User: Here is the target, a MarR family transcriptional regulator from Xanthomonadaceae: MAFKRHPSELAKFIQNAKGENCVRARLWYAMRVLRSFTVSDLLAVAEIENRRTTSSFLNTLARAGFLVARRGNRGRREETSFRLARNSGPQCPAVLRNGAAVWDFNTNTEHPVK

And here is the starting nanobody: QVQLQESGGGLVQAGGSLRLSCAASAALSPNYGVGWYRQAPGKERAAAAAAFSPRRTYAADSVKGRFTISRDNAKNTVYLQMNSLKPEDTAVYYCAAGDPSEGEFEYWGQGTQVTVSS

Here is the predicted structure of the unmutated complex.
Amino acid sequence: MAFKRHPSELAKFIQNAKGENCVRARLWYAMRVLRSFTVSDLLAVAEIENRRTTSSFLNTLARAGFLVARRGNRGRREETSFRLARNSGPQCPAVLRNGAAVWDFNTNTEHPVK
Amino acid sequence: QVQLQESGGGLVQAGGSLRLSCAASAALSPNYGVGWYRQAPGKERAAAAAAFSPRRTYAADSVKGRFTISRDNAKNTVYLQMNSLKPEDTAVYYCAAGDPSEGEFEYWGQGTQVTVSS
Repeated sequence: MAFKRHPSELAKFIQNAKGENCVRARLWYAMRVLRSFTVSDLLAVAEIENRRTTSSFLNTLARAGFLVARRGNRGRREETSFRLARNSGPQCPAVLRNGAAVWDFNTNTEHPVK
Repeated sequence: QVQLQESGGGLVQAGGSLRLSCAASAALSPNYGVGWYRQAPGKERAAAAAAFSPRRTYAADSVKGRFTISRDNAKNTVYLQMNSLKPEDTAVYYCAAGDPSEGEFEYWGQGTQVTVSS
């Protein structure tokens, strides 16, 4: 269930998230366009070199219910694939509290990372 | 308002090639994303190839190395070069494009049928 924040904490959260908007916004746009993708797909289309950071972001979104992850066929050395599950709108989700929750700017709701 | 029209589909033998064209009714901004989606009977429409910029491209695993998306801004046309075609490539192919600020492709063509026979 989403958890509401005090207004002053939300203001701090928005300010802290601004520095990441460009990179993660490109990722979110690509996710909405592709609907199904791997980390490698996103690295290529968003011109992002940091695989670890991108993988961490995707896994966080999956644990918060925005994506569904499907492990790749290990016998074929396939990457985990992701499918967009919660597509609430064009605004990129933001990660809160060092990965404990994800904020949905399109609905102004908080989604816990499980 | 932009209208997209696909052409170049048809029947081809496995191993053959086709080039699909997508004509836009007005100039597309160079920063628009463009893509080709396909839908086989009974399947969901899925991205086959997309270009977010000249260097930022996507191709589905099933078509990597065989399909190439490109665009000619002078002609307001997007292309899909399809090589080494397989029967599983049989689908209706749709051209799509959109402004990144909208967060999705908002312009879609009506589709062109590609049928690959064995």

Where is the site?

Model: It spans the target's helical residues Tyr29, Ala30, Arg32, Val33, Leu34, Asp41, Ala44, Val45 and Ala46, plus loop residues Ser36, Thr38 and Glu47. Numbering runs sequentially along each chain, without an antibody scheme. All structures and binding effects here are computed, and none has been checked by experiment.

User: Each round swaps nanobody residues in the best design so far, the incumbent. What does Glu102 to Asp do in CDR3?

Model: Predicted binding is sharply reduced. Glu102 only grazes the target's Arg32 and Pro90, yet shortening it by one carbon leaves no reliable binding pose. Such light contacts don't explain the loss.

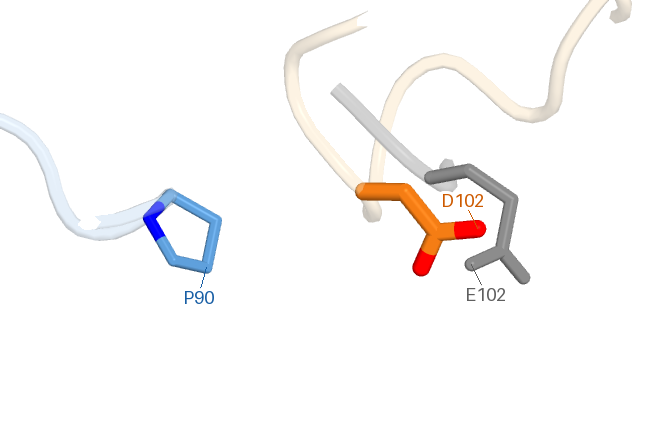
Glu102 to Asp near target Pro90, with the old side chain gray, the new one orange and target residues blue. Dashes in these pictures mark polar contacts in a single prediction; some don't hold up in repeat predictions, and the text doesn't count them.

User: And Tyr58 to Ser, in CDR2?

Model: It greatly reduces predicted binding. Tyr58 rests against the target's Leu34 and Asp41, whereas the serine variant finds no convincing pose. Serine keeps a hydroxyl but probably lacks the bulk to cover that surface.

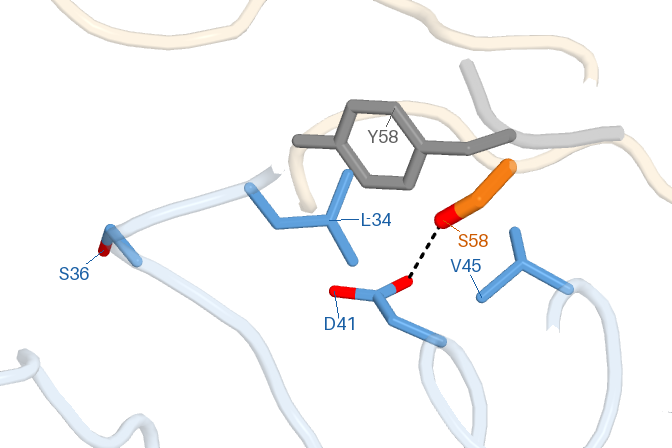
Tyr58 to Ser beside target Leu34, Asp41 and Val45.

User: What about Arg56 to Asn, in the same loop?

Model: Predicted binding falls steeply. Arg56 lies along the target's Val45, Ala46 and Glu47 and hydrogen-bonds to the Val45 backbone. Asparagine, shorter and uncharged, may be unable to do both, and no dependable pose emerges.

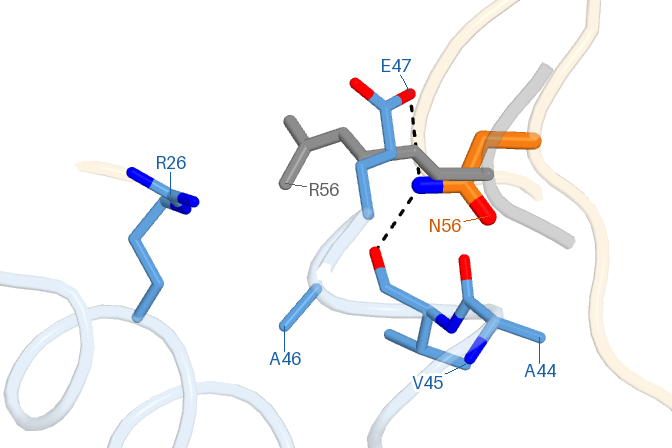
Arg56 to Asn beside target Val45, Ala46 and Glu47.

User: How does Phe52 to Ile fare, also in CDR2?

Model: Predicted binding is essentially unchanged, so the incumbent stays. Phe52 touches the target's Tyr29, Ala30, Val33, Leu34 and Val45, and isoleucine keeps all but Leu34, which the nanobody's Ala47 picks up. Arg56 lets go of target Val45, while the nanobody's Ser53 gains hydrogen bonds to that backbone and to target Glu47. These exchanges seem to balance.

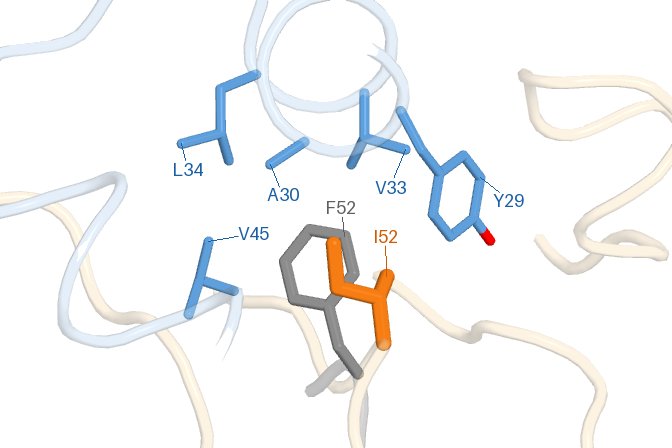
Phe52 to Ile among target Tyr29, Ala30, Val33, Leu34 and Val45.

User: What if Gly33 to Leu in CDR1 comes with Glu102 to Trp?

Model: The pair leaves predicted binding much reduced, with no trustworthy pose. Gly33 only brushes the target's Tyr29, as Glu102 does Arg32 and Pro90. Added bulk could crowd either spot, but the two effects can't be separated.

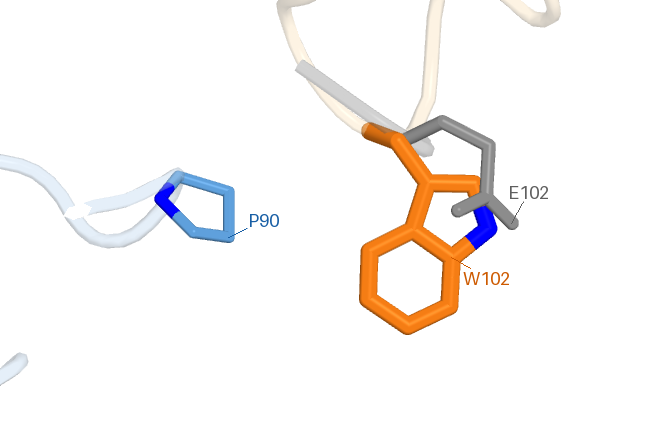
Glu102 to Trp near target Pro90.

User: And Arg55 to Thr, in CDR2?

Model: Predicted binding improves, and this becomes the incumbent. Arg55 forms a salt bridge with the target's Glu47, while threonine makes no lasting target contact. The bridge is evidently dispensable, though the contacts don't show why the swap helps.

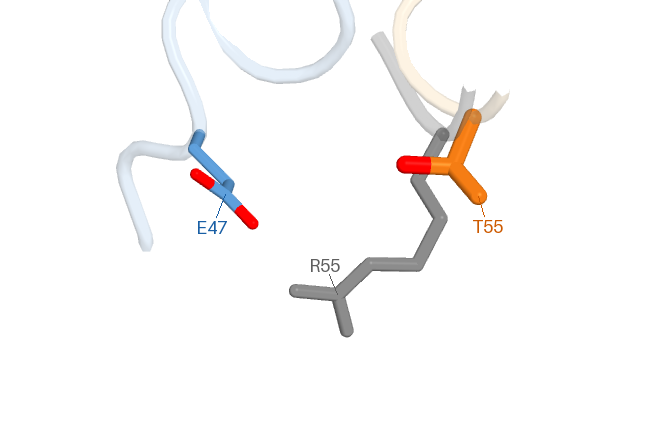
Arg55 to Thr near target Glu47.

User: With Thr55 in place, what about Thr57 to Ile in CDR2 and Ser101 to Lys in CDR3?

Model: Together they improve predicted binding, and both carry forward. Position 57 skims the target's Val45 before and after, and position 101 has no stable contact either way. The contacts neither explain the gain nor credit one swap.

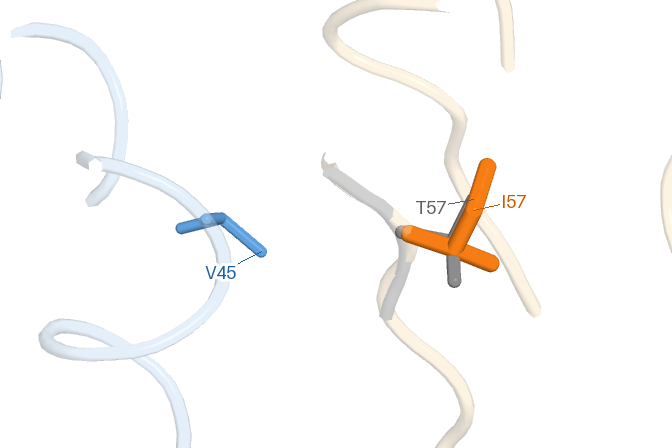
Thr57 to Ile near target Val45.

User: How about Tyr58 to Phe with Glu104 to Thr, in CDR3?

Model: Predicted binding holds about level, and neither swap is adopted. Phenylalanine covers the target's Leu34 and Asp41 as tyrosine does. Threonine trades the salt bridge with target Arg32 for glancing contact with Tyr29, Arg32 and Val33. Unless the effects offset each other, neither the tyrosine hydroxyl nor that bridge matters much.

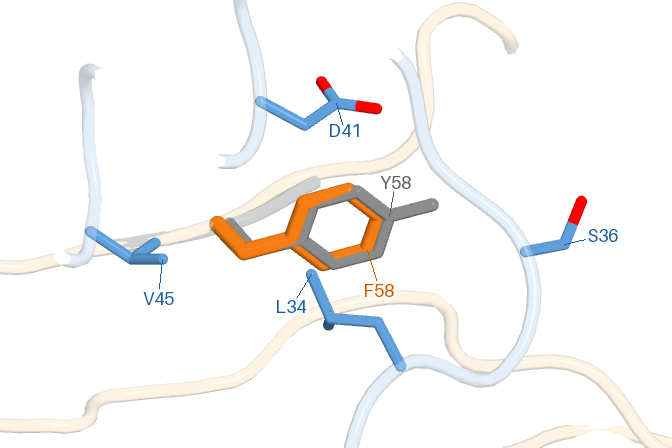
Tyr58 to Phe beside target Leu34 and Asp41.

User: What does Arg56 to Phe do?

Model: Predicted binding is heavily reduced. The incumbent's arginine lies against the target's Val45 and Glu47 and donates a hydrogen bond to the Val45 backbone. A phenyl ring has neither donor nor charge, which may be why no credible pose appears.

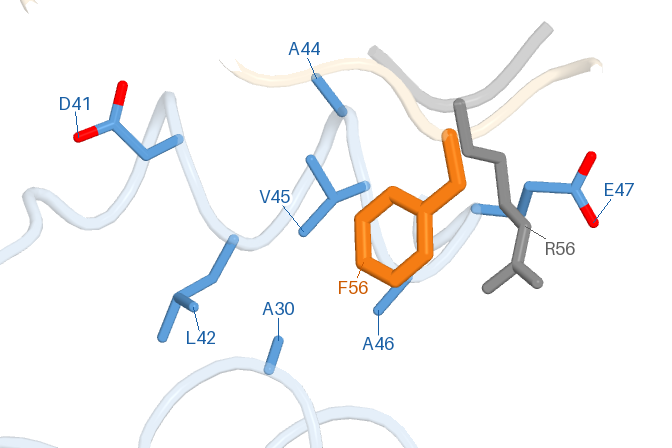
Arg56 to Phe, overlaid on the earlier design's pose, near target Val45, Ala46 and Glu47.

User: And Arg56 to Lys, together with Phe105 to Leu in CDR3?

Model: There is a large reduction in predicted binding. Lysine keeps the charge and the packing against target Val45 and Glu47, but misses the backbone hydrogen bond. Leu105 still meets target Val33, as Phe105 does. The lost bond is a plausible cause, though the smaller leucine may contribute.

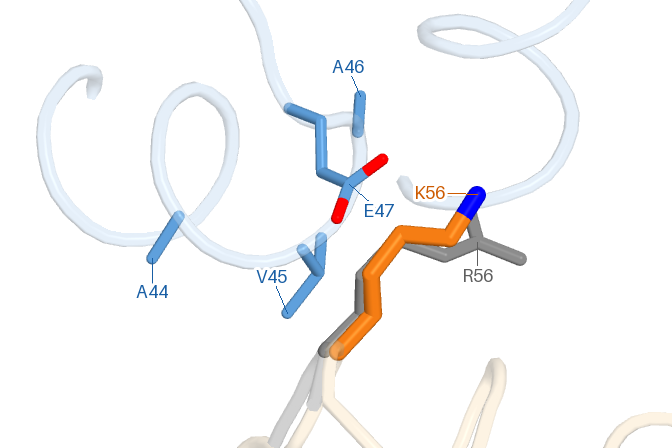
Arg56 to Lys beside target Val45 and Glu47.

User: What about Arg56 to Ile alone?

Model: Predicted binding drops a long way. Isoleucine retains contact with the target's Val45 and Glu47 but cannot make arginine's hydrogen bond. Packing alone appears insufficient, and the swaps here collectively suggest a need for arginine's reach and hydrogen-bonding guanidinium group.

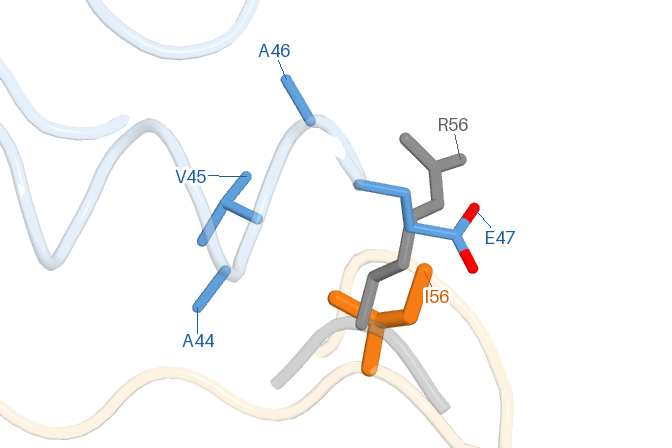
Arg56 to Ile beside target Val45 and Glu47.

User: How does Tyr58 to Phe do alongside Gly103 to Ser, in CDR3?

Model: Predicted binding is strongly reduced, and the pose becomes uncertain. In the incumbent, Tyr58 covers target Leu34 and Asp41, and the Gly103 backbone hydrogen-bonds to target Arg32. Since Phe58 is tolerated alongside Thr104, suspicion falls on serine, which may disturb a backbone shape that glycine allows.

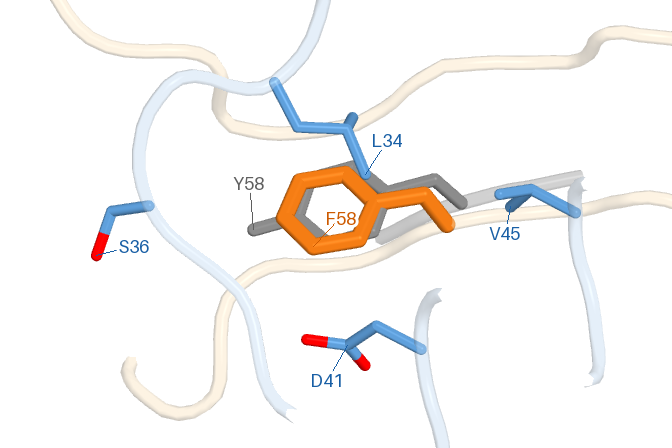
Tyr58 to Phe with target Leu34, Ser36, Asp41 and Val45.

User: And Tyr58 to Leu with Glu102 to Asp?

Model: This combination greatly reduces predicted binding and shifts the pose. Leu58 adds target Val45 to tyrosine's partners, Leu34 and Asp41. Asp102 goes beyond glutamate's light touch, meeting target Pro90 and bonding to Arg32 through its backbone. The nanobody's Glu44, Ala47 and Pro100 gain polar contacts with target Arg83, Leu34 and Tyr29, respectively.

However, Phe52 loses target Ala30 and Leu34, and Arg56 no longer rests on target Val45, so the new contacts may come at the expense of central packing. Asp102 is damaging alone in the starting design, which leaves leucine's share unclear.

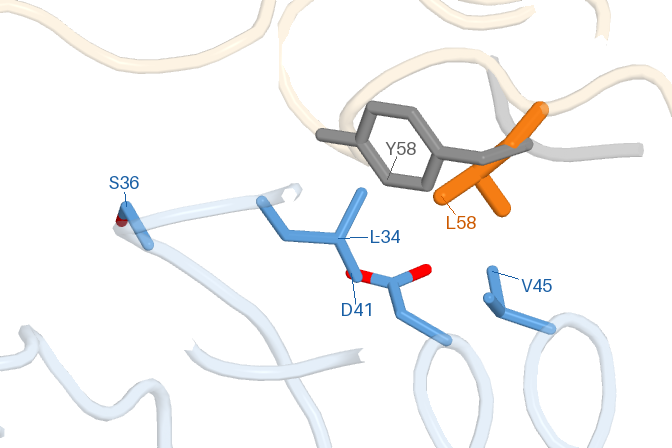
Tyr58 to Leu beside target Leu34, Asp41 and Val45.

User: What happens with Gly33 to Asn and Gly103 to Tyr?

Model: Predicted binding is far weaker, and no pose is well supported. Gly33 sits at the edge of target Tyr29, and Gly103 offers its backbone to target Arg32. Either position might lack room for a side chain.

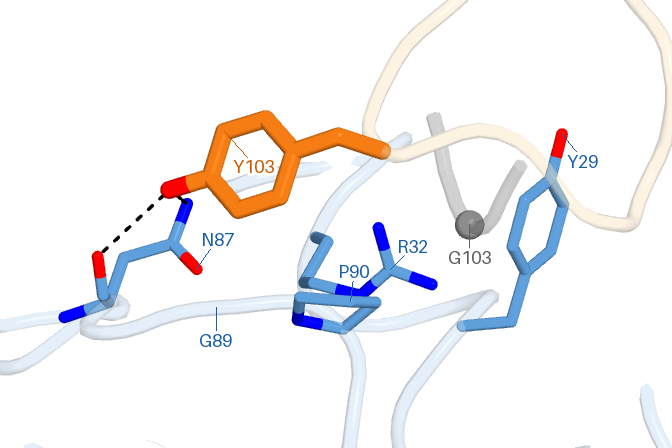
Gly103 to Tyr near target Tyr29, Arg32 and Pro90.

User: How about Tyr58 to Arg with Gly103 to Phe?

Model: These swaps sharply reduce predicted binding and yield no settled pose. Arginine could in principle pair with target Asp41, but it gives up the ring lying on target Leu34. Phenylalanine may disrupt glycine's backbone bond to target Arg32. Either could be responsible.

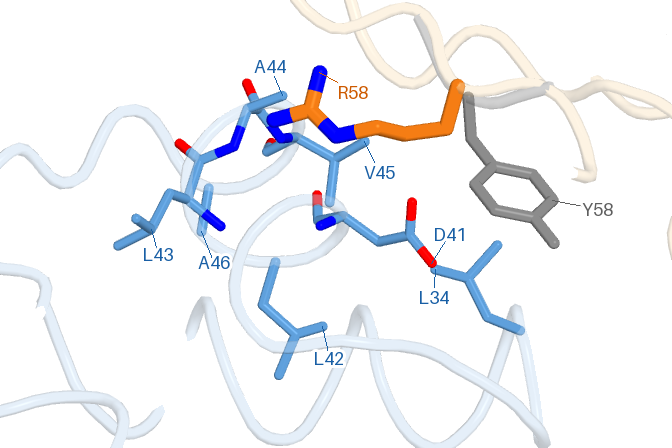
Tyr58 to Arg, overlaid on the earlier design's pose, near target Leu34, Asp41 and Val45.

User: And Ile57 to Leu with Tyr58 to Thr?

Model: Predicted binding suffers a large reduction, with no reliable pose. Ile57 hardly meets target Val45, whereas Tyr58 sits against target Leu34 and Asp41. Losing the ring is the likelier cause, as with serine, though this round doesn't isolate it.

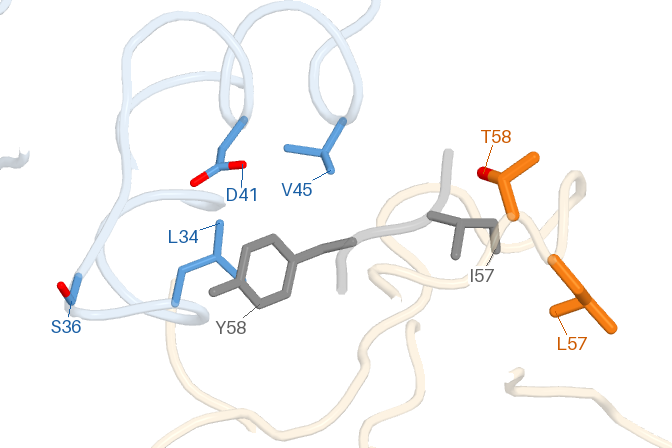
Ile57 to Leu and Tyr58 to Thr near target Leu34, Asp41 and Val45.

User: What about Asn31 to Ser in CDR1, with Tyr58 to Phe?

Model: Predicted binding is improved, making this the new incumbent. Position 31 has no persistent target contact before or after, and Phe58 preserves the packing on target Leu34 and Asp41.

Elsewhere, Arg56 gains a hydrogen bond to target Tyr29, and Lys101 settles against that same residue. Target Arg32 now bonds to the backbone of Glu102 instead of Gly103 and loses its salt bridge with Glu104. Closer engagement of Tyr29 may explain the gain, but neither swap is tested alone.

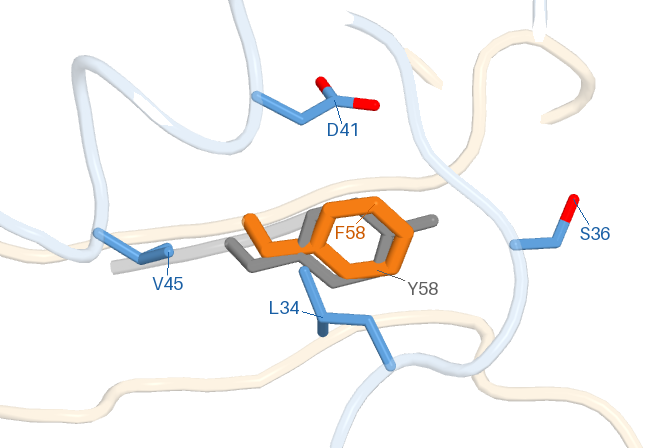
Tyr58 to Phe near target Leu34, Asp41 and Val45.

User: How do Pro100 to Glu and Gly103 to Ala fare in CDR3?

Model: They reduce predicted binding severely, so the incumbent stands. Pro100 rests on target Tyr29, which glutamate only brushes. Gly103 now makes a backbone-to-backbone hydrogen bond with target Val33, whereas alanine instead leans on Tyr29 and Arg32. Phe52 also loses target Tyr29 and Ala30, and Arg56 loses its bond to Tyr29. Either swap could be loosening the fit around that ring.

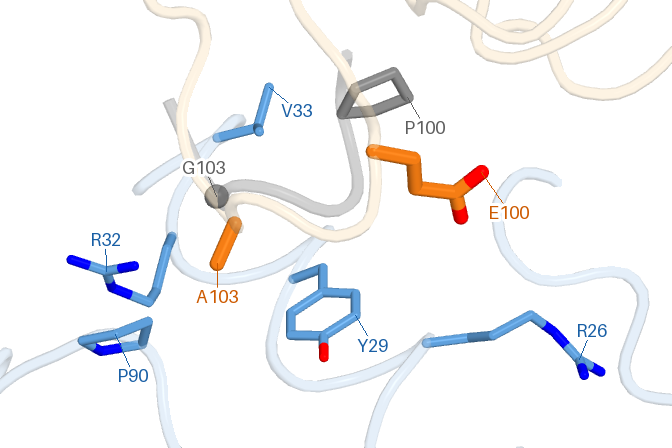
Pro100 to Glu and Gly103 to Ala near target Tyr29, Arg32 and Val33.

User: Which design is best overall?

Model: The one combining Asn31 to Ser, Arg55 to Thr, Thr57 to Ile, Tyr58 to Phe and Ser101 to Lys. Its predicted binding is greatly improved over the start, and its interface is modelled with confidence.

Its sequence is: QVQLQESGGGLVQAGGSLRLSCAASAALSPSYGVGWYRQAPGKERAAAAAAFSPTRIFAADSVKGRFTISRDNAKNTVYLQMNSLKPEDTAVYYCAAGDPKEGEFEYWGQGTQVTVSS

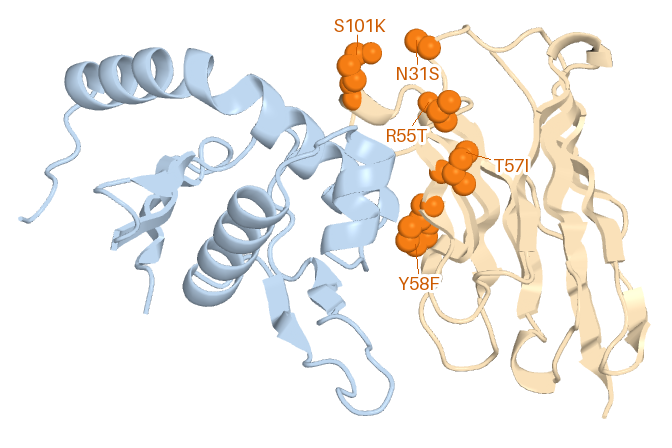
The whole final complex, with the target pale blue, the nanobody pale orange and side chains that differ from the start as orange spheres.

User: So what does this target want from a binder?

Model: The predictions favor hydrophobic cover for the target's Tyr29, Ala30, Val33, Leu34 and Val45. Nanobody position 52 supplies it with phenylalanine or isoleucine, helped by Pro100, Lys101 and Phe105. They favor an aromatic ring at 58 over target Leu34 and Asp41, and arginine at 56, bonding to target Tyr29 and the Val45 backbone.

CDR3 appears best left with Glu102 and Gly103, whose backbones bond to target Arg32 and Val33. In the framework, Tyr37 bonds to the target's Val33 backbone and Lys64 pairs with target Asp41, despite the like-charged nanobody Asp61 nearby, but no round probes these positions.

The salt bridges from nanobody positions 55 and 104 look expendable, and threonine is preferred to arginine at 55. The predictions argue against replacing Arg56, shrinking 58 to a small polar residue or shortening Glu102. They also discourage adding side chains at Gly33 or Gly103, although that evidence comes only from paired swaps.